A phenylalanine on a helix of the target, an OmpR/PhoB-type domain-containing protein from Mycobacteriales, lay at the heart of the site covered by an 80-residue minibinder. The binder's helix rested against this ring and its neighbors, while its strands reached a second, arginine-rich surface. Nothing here was measured; every structure and every effect on binding is a prediction.

Target sequence: MYQGRSDAATRAILVVEIPEFPADMRDRAVALMDEFGEYLRYRMPEIKVAKTVIAGAAAGPAPVPTVGLSIDRLTRQVKVDGELIGLAYKEFELLAYLAQHPRRIVSRGELIENVWDNEFASLRTIDTHVRRIRVKLGRHAMTLTTVRGKGYRFDPHPSTRFRGQRPIRSA

Starting binder sequence: MSPFLEVTKDVELPSGKKLKLWIFYQKMEDENGKLIQSVKVRDQDGDLYNKDIPLDVDPEDILKEGLEIAKEKVDKFLES

Co-folded model of the target and the binder:
């Protein structure tokens, strides 16, 4: 009869990314991630968990050029690992505002005042935009931190780049 | 490739919903320039867990805390 369901329908890919995990924690981290993987298999028997990858052995010392999140206010371009991504107008403005004030907690009220120019925007509007930005940043969403009860903080990675205006002024 | 936790596909649940989880660990600077360690757990809707500790503290406890939060999210997802 009809067998519409198909194929590689349901999978979960368990990929654990721990870029700078302390060396003395490596074996313990692998054990914790394997335990979590087994928990997933127990709770979701249909799931196919891709191998937990504490990658070391397979990768070797790959000479990966450091590529990261690049935010350029002059061109209004955002690149994720070298690839240009598209942000809506207010998504870019919100991200750029946070990136201009790194490691500082920015309240939702401050965002409404400075990004929405006192036009109507609710606290939910801010949260929705942050969620959309995070989806588009992928793994670099970790630079965009929610500080419960206070607002948002941009936590740059060493590979994060931000270009504002005249870079000459402060050398 | 660096390890990275992601659950990206539905099993065929009555809800039809999908769950995507991320667990991150990062060394970084706080607002005062001090080096810290951060563990974050996130789903598609936002941060479920976010903890910063000094760089010289063993991060095992905050990783375990984050994983317990992730397990809770899986349980709630499966019961929805």
């Amino acid at each position: 009869m009809y067998q519409g369901r198909s194929d590689a329908a349901t999978r979960a890919i368990l990929v654990v990314e721990i870029p700078e995990f302390p060396a003395d924690m490596r074996d313990r981290a692998v054990a914790l991630m394997d335990e979590f993987g087994e928990y997933l298999r127990y709770r979701m028997p249909e799931i196919k968990v891709a191998k937990t990858v504490i990658a070391g052995a397979a990768a070797g010392p790959a000479p990966v050029p450091t590529v990261g999140l690049s935010i350029d206010r002059l061109t209004r371009q955002v690149k994720v690992d070298g690839e240009l991504i598209g942000l809506a107008y207010k998504e870019f403005e919100l991200l750029a505002y946070l990136a201009q004030h790194p490691r500082r907690i920015v309240s939702r009220g401050e965002l409404i005042e400075n990004v929405w120019d006192n036009e109507f925007a609710s606290l939910r509007t801010i949260d929705t935009h942050v969620r959309r930005i995070r989806v588009k940043l992928g793994r670099h969403a970790m630079t965009l931190t929610t500080v419960r009860g206070k607002g948002y903080r941009f936590d740059p990675h060493p590979s994060t780049r931000f270009r504002g205006q005249r870079p000459i002024r402060s050398a | 490739m660096s390890p990275f936790l992601e659950v990206t596909k539905d099993v065929e649940l009555p809800s039809g919903k999908k769950l995507k989880l991320w667990i991150f660990y990062q060394k970084m600077e706080d607002e005062n320039g001090k080096l810290i360690q951060s563990v974050k757990v996130r789903d598609q809707d936002g941060d479920l867990y976010n903890k910063d500790i000094p760089l010289d503290v063993d991060p095992e406890d905050i990783l375990k805390e984050g994983l317990e939060i992730a397990k809770e999210k899986v349980d709630k997802f499966l019961e929805s």

Round 1 introduced F4Y and V11A into the binder, and predicted binding was essentially unchanged. Tyr4 only grazed target Arg139, and the smaller Ala11 gave up valine's contact with target Ile47 as the pose shifted. The starting design was retained.

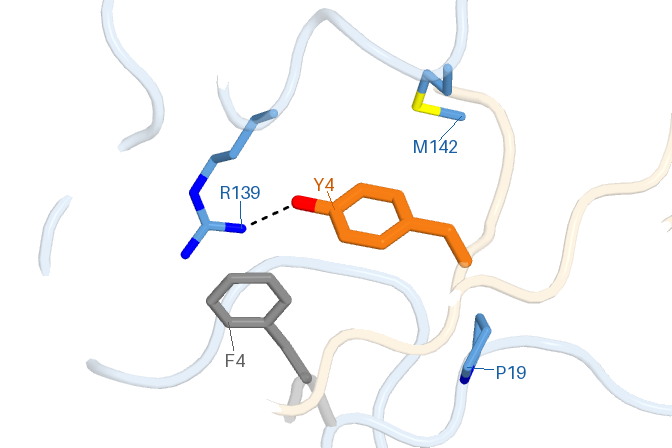
F4Y near target Pro19, Arg139 and Met142, with the old binder laid onto the new pose (old side chain gray, new orange, target blue). These views use one predicted model apiece and draw its polar contacts as dashes; only those that persist from model to model count as bonds in the text.

Round 2 combined M28F and R42A, which were expected to enhance affinity greatly. Met28 had touched target Asp155, whereas Phe28 lay against target Arg103 and Arg153, whose flat, cationic groups suit an aromatic ring. Ala42 surrendered arginine's contacts but removed a positive charge beside target Arg134. Either change could have helped, and both were carried forward.

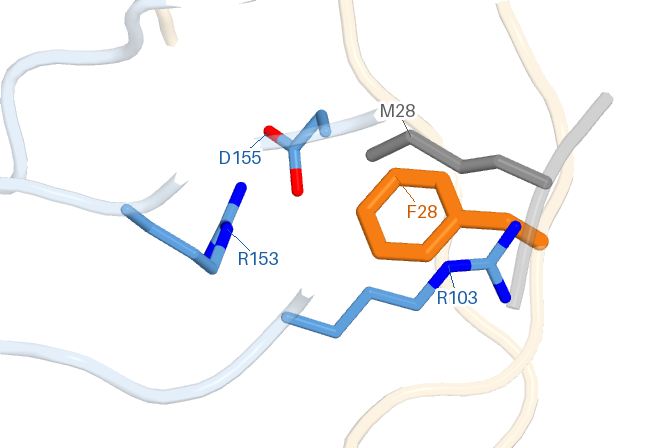
M28F beside target Arg103, Arg153 and Asp155.

In round 3, D10I and D45E were predicted to impair binding severely. Position 10 remained marginal to the interface. Glu45 lost a backbone hydrogen bond to target Arg131, and binder Asp47 switched its salt bridge from that arginine to Arg134, suggesting a disturbed polar network. Neither mutation was kept.

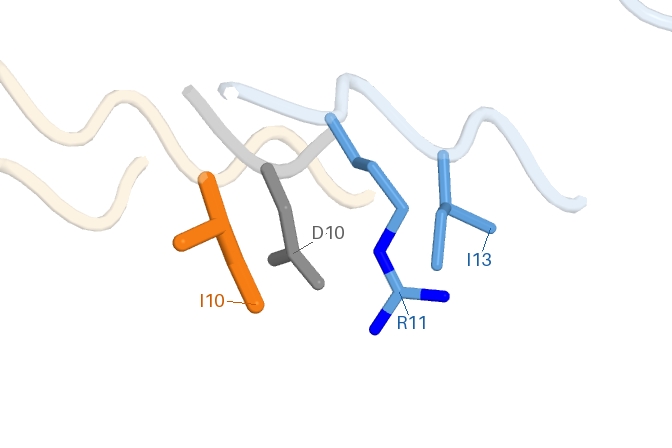
D10I near target Arg11 and Ile13.

Round 4 brought T8R and L21I, a pair predicted to improve binding. Where Thr8 had only brushed the target, Arg8 lay against target Val53 and paired with its backbone. Ile21 kept leucine's contact with target Phe36 and added Met33. In the shifted pose, binder Phe4 and Glu6 formed backbone hydrogen bonds with target Ala58 and Ala55, respectively, so strand pairing probably explained the gain. Both mutations joined the best design so far.

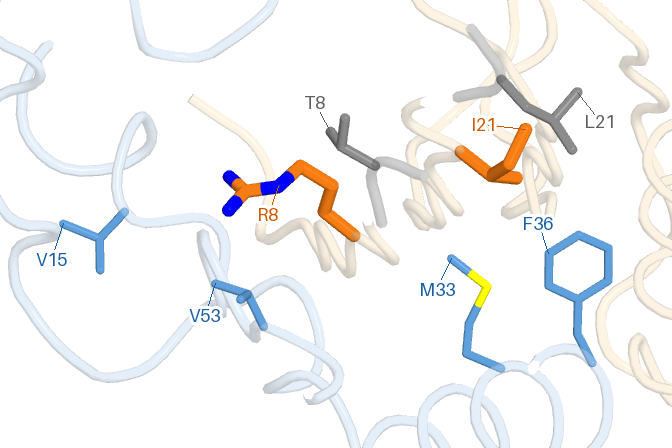
T8R and L21I with target Val15, Met33, Phe36 and Val53.

Round 5 tested two reversions, R8T and F28M, and was expected to reduce affinity sharply. Thr8 kept the backbone bond to target Val53 but lost the packing, while Met28 left target Arg103 and Arg153 for Asp155. Either loss may have mattered, and the round 4 design remained the parent.

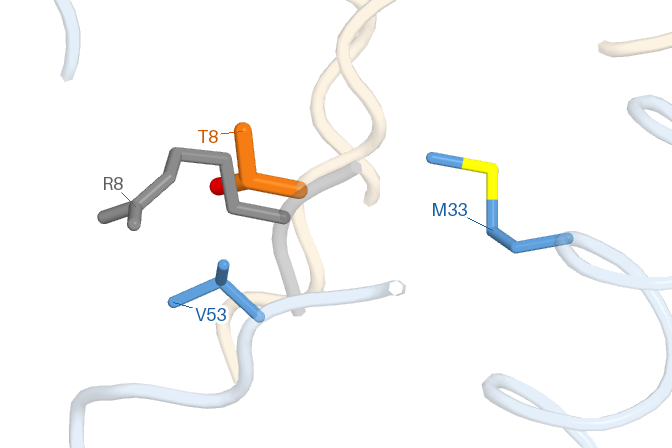
R8T beside target Met33 and Val53.

Pairing R8T with P14L in round 6 was predicted to impair binding greatly. This time Thr8 left target Val53 altogether, and Leu14 lost proline's seat on target Met44, Glu46 and Ile47. The rigid proline may have helped hold the first strand in place.

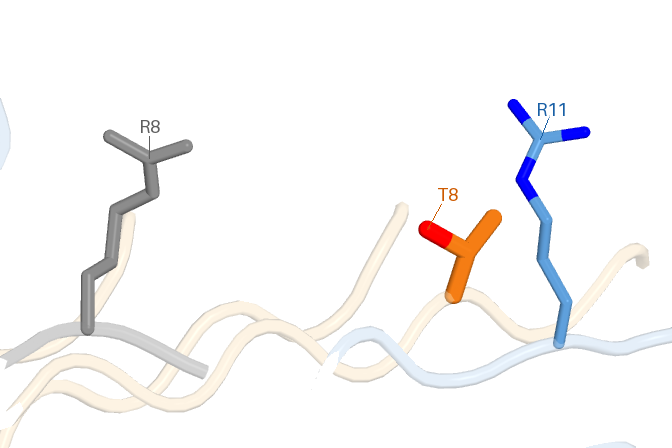
R8T near target Arg11, with the old binder laid onto the new pose.

For E12R and E60K, in round 7, a large reduction in affinity was expected. Arg12 abandoned glutamate's backbone pairing with target Lys48, and Lys60 still touched target Arg28 but could not form a salt bridge. Both mutations put positive charge where the target was already positive, a plausible cause.

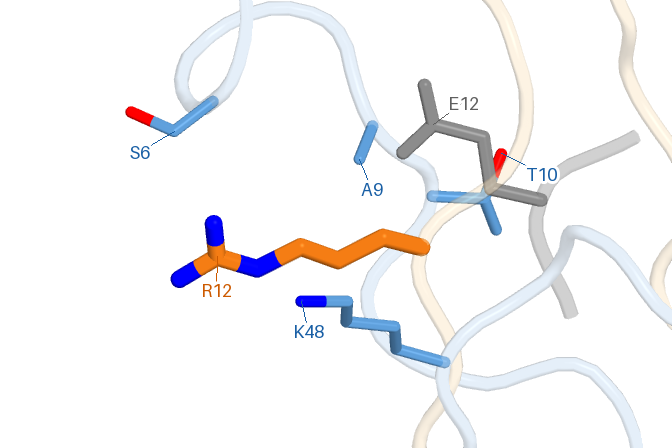
E12R with target Ser6, Ala9, Thr10 and Lys48.

Round 8 tried F28Y and N50E, which were predicted to impair binding substantially. Tyr28 stayed on target Arg103 and hydrogen-bonded to Arg153, but Glu50 lost asparagine's bond to the backbone of target Thr146. Glutamate is longer and lacks an amide donor, though its effect could not be separated from the tyrosine's.

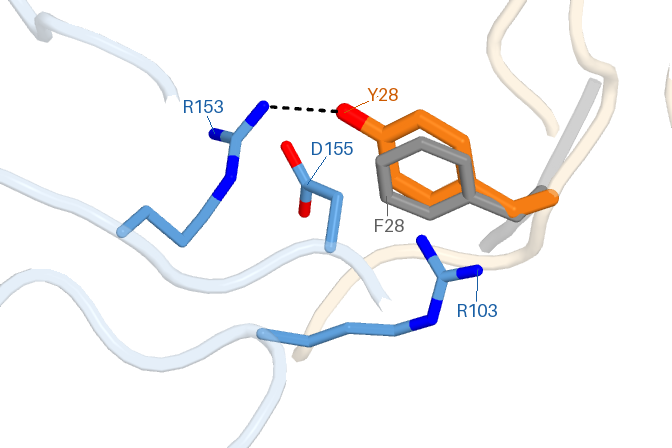
F28Y beside target Arg103, Arg153 and Asp155.

V7I and K9D followed in round 9 and were expected to reduce affinity greatly. Val7 had rested on target Val30 and Met33, while Lys9 had formed a salt bridge with target Asp34 and hydrogen bonds to Ala50 and Thr52. The variant could not be placed reliably, so repulsion between Asp9 and target Asp34 remained a conjecture.

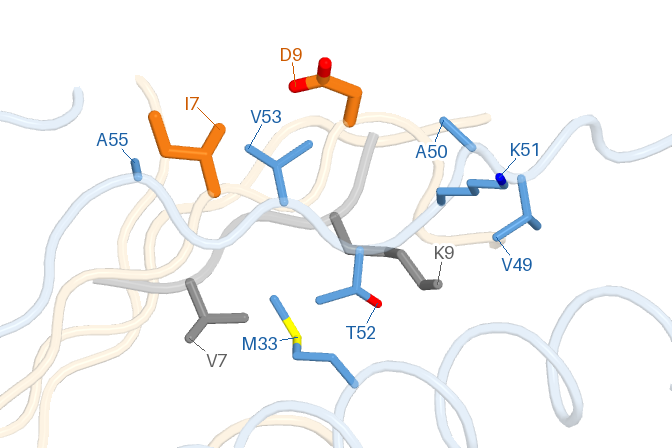
K9D and V7I near target Met33, Ala50 and Thr52, with the variant laid onto the earlier pose.

In round 10, L5D and P14Y were predicted to impair binding severely. Leucine had nestled against target Phe21, Met25 and Arg26, a largely nonpolar patch where Asp5 found no lasting contact. Tyr14 moved to target Thr10, Arg11 and Ala12, and these new contacts apparently did not repay the lost packing and strand pairing.

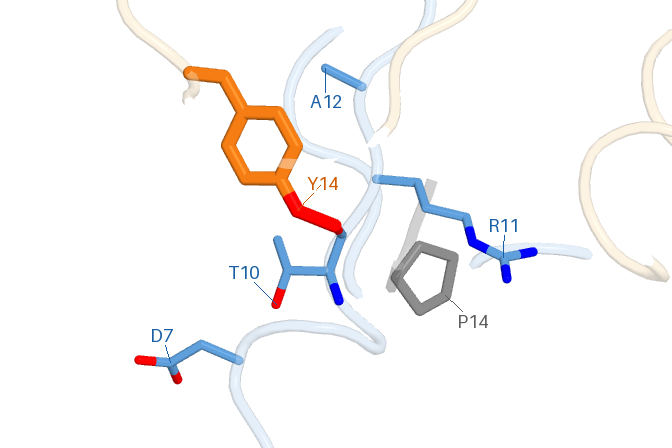
P14Y near target Thr10, Arg11 and Ala12, with the old binder laid onto the new pose.

Round 11 made L13F and S38M, with a steep drop in expected affinity. Phe13 touched target Ile47 as leucine had, and Met38 met target Asp155 more closely than serine. These local contacts did not explain the result, although backbone bonds to target Gly56 and Ala58 disappeared elsewhere.

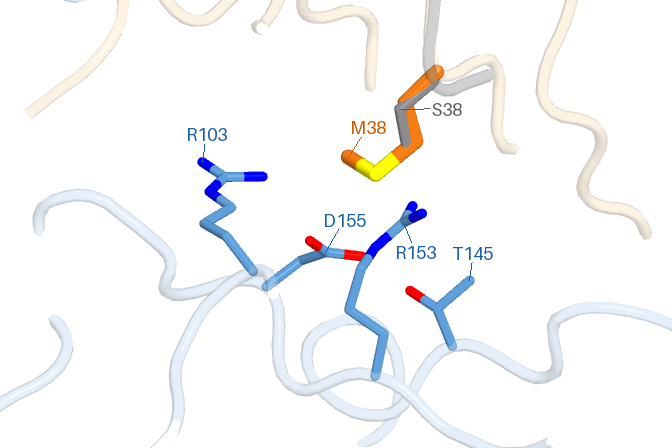
S38M among target Arg103, Thr145, Arg153 and Asp155.

F4Y returned with L67H in round 12, and the pair was predicted to impair binding greatly. Tyr4 stayed on target Pro158 but lost the backbone bond to Ala58. His67 kept target Leu32 but lost Phe36, consistent with a polar ring fitting this hydrophobic surface less well than leucine.

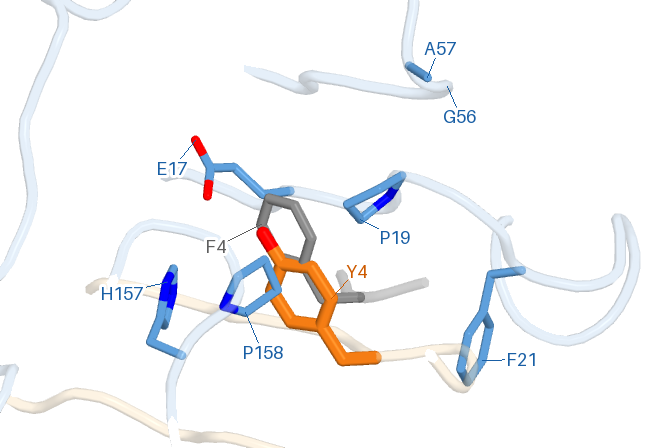
F4Y near target Pro19, His157 and Pro158.

Round 13 combined M1F and D10Y, which were expected to reduce affinity sharply. Phe1 lost methionine's contact with target Pro158. Tyr10 kept the backbone bond to target Ala50 and added one to Lys51, but pairing with Gly56 and Ala58 was lost, perhaps outweighing that gain.

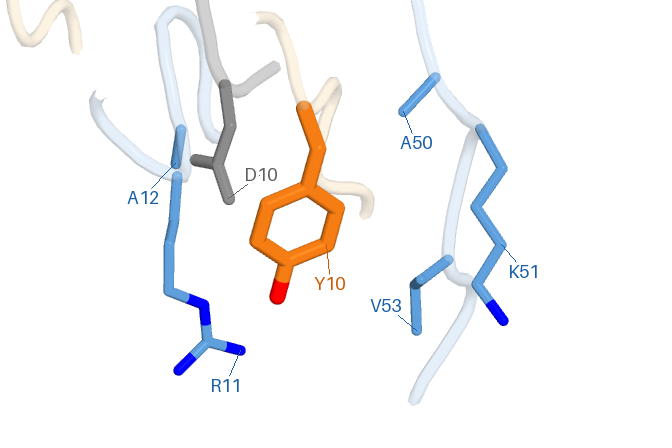
D10Y with target Arg11, Ala50, Lys51 and Val53.

With V11Y and L78Y, round 14 was predicted to impair binding severely. Tyr11 spread beyond valine's contact with target Leu40 to neighbors including Phe36 and Ile47, whereas Tyr78 lost leucine's hold on target Arg43, Met44 and Ile47. The rings may have been too bulky for this shared surface.

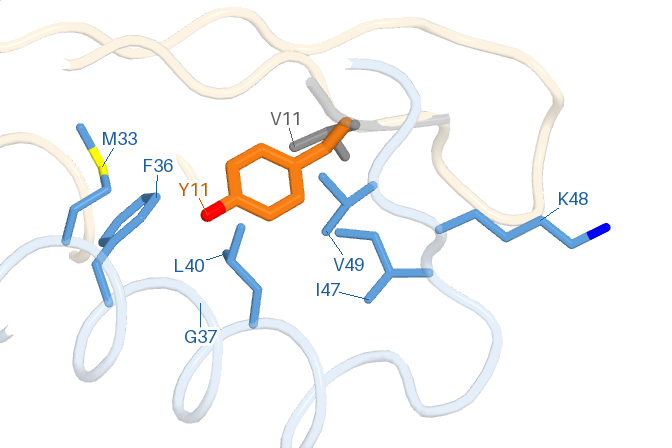
V11Y among target Phe36, Leu40, Ile47 and Val49.

Round 15 paired V11A with D52E and was expected to reduce affinity greatly. Ala11 no longer reached target Leu40. Glu52 preserved the salt bridge with target Arg153, but its longer side chain brought negative charge close to target Asp155. Lost packing and repulsion could each have contributed.

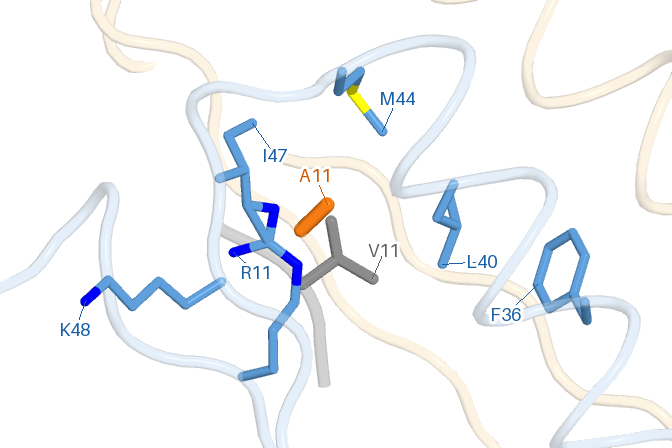
V11A near target Arg11, Leu40 and Met44.

In round 16, D52N and E60M were predicted to impair binding substantially. Neutralizing these acids removed their respective salt bridges with target Arg153 and Arg28. Met60 still lay against the target helix, but the binder adopted a different pose, suggesting that the charge pairs had helped orient it.

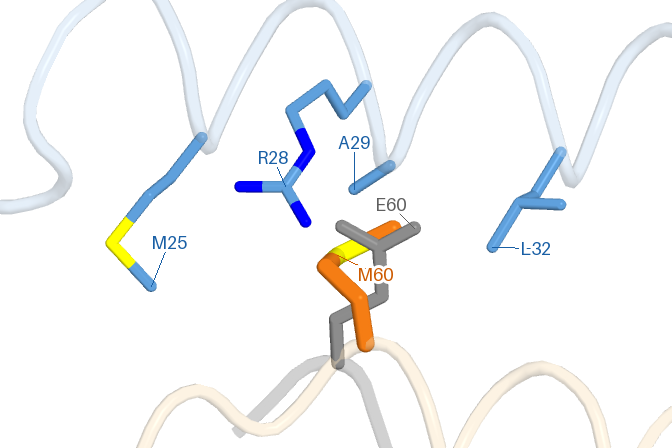
E60M beside target Met25, Arg28, Ala29 and Leu32.

Round 17 introduced R8I and P14R, which were expected to reduce affinity. Ile8 touched target Phe36 in place of Val53, and Arg14 left proline's patch for target Ala8. Backbone bonds to target Ala55 and Ala58 also vanished, as though the first strand had slipped away.

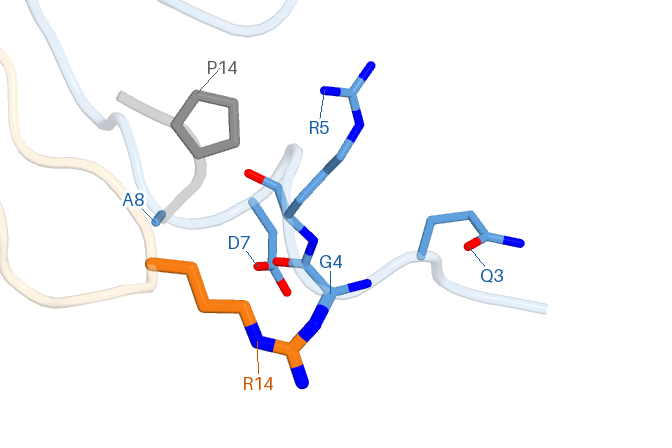
P14R near target Arg5, Asp7 and Ala8, with the old binder laid onto the new pose.

The best design overall came from round 4 and carried T8R, L21I, M28F and R42A. It was predicted to bind far better than the starting design, with a confidently modelled interface.

Final binder sequence: MSPFLEVRKDVELPSGKKLKIWIFYQKFEDENGKLIQSVKVADQDGDLYNKDIPLDVDPEDILKEGLEIAKEKVDKFLES

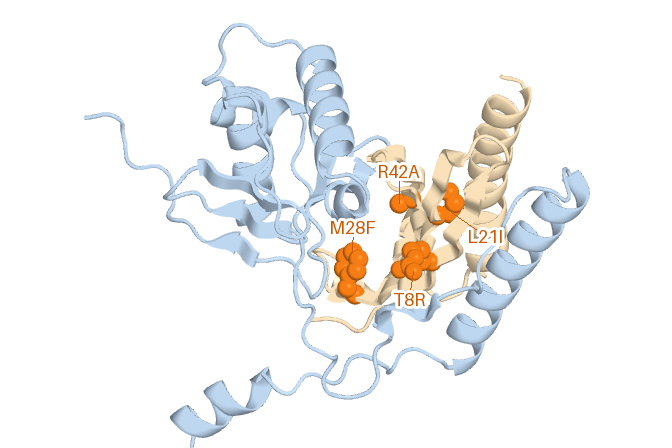
The final complex, with the target pale blue, the binder pale orange and the mutated side chains as orange spheres.

For this target, the predictions favored a binder whose first strand and preceding loop paired, through positions 4, 6, 8, 10 and 12, with the target backbone from Lys48 to Ala58. That arrangement went with arginine at binder position 8, lysine at 9 facing target Asp34, and proline at 14. Aliphatic side chains at binder positions 5, 7, 11, 21, 67 and 78 covered the nonpolar surface around target Phe36. The basic surfaces were best matched by phenylalanine at binder position 28, a small neutral residue at 42, asparagine at 50, aspartate at 52 and glutamate at 60.

Because mutations came in pairs, these individual preferences remained inferences. Taken together, the predictions argued against like charges across the interface, lost salt bridges, polar or oversized residues on the hydrophobic surface, and new contacts gained at the expense of strand pairing.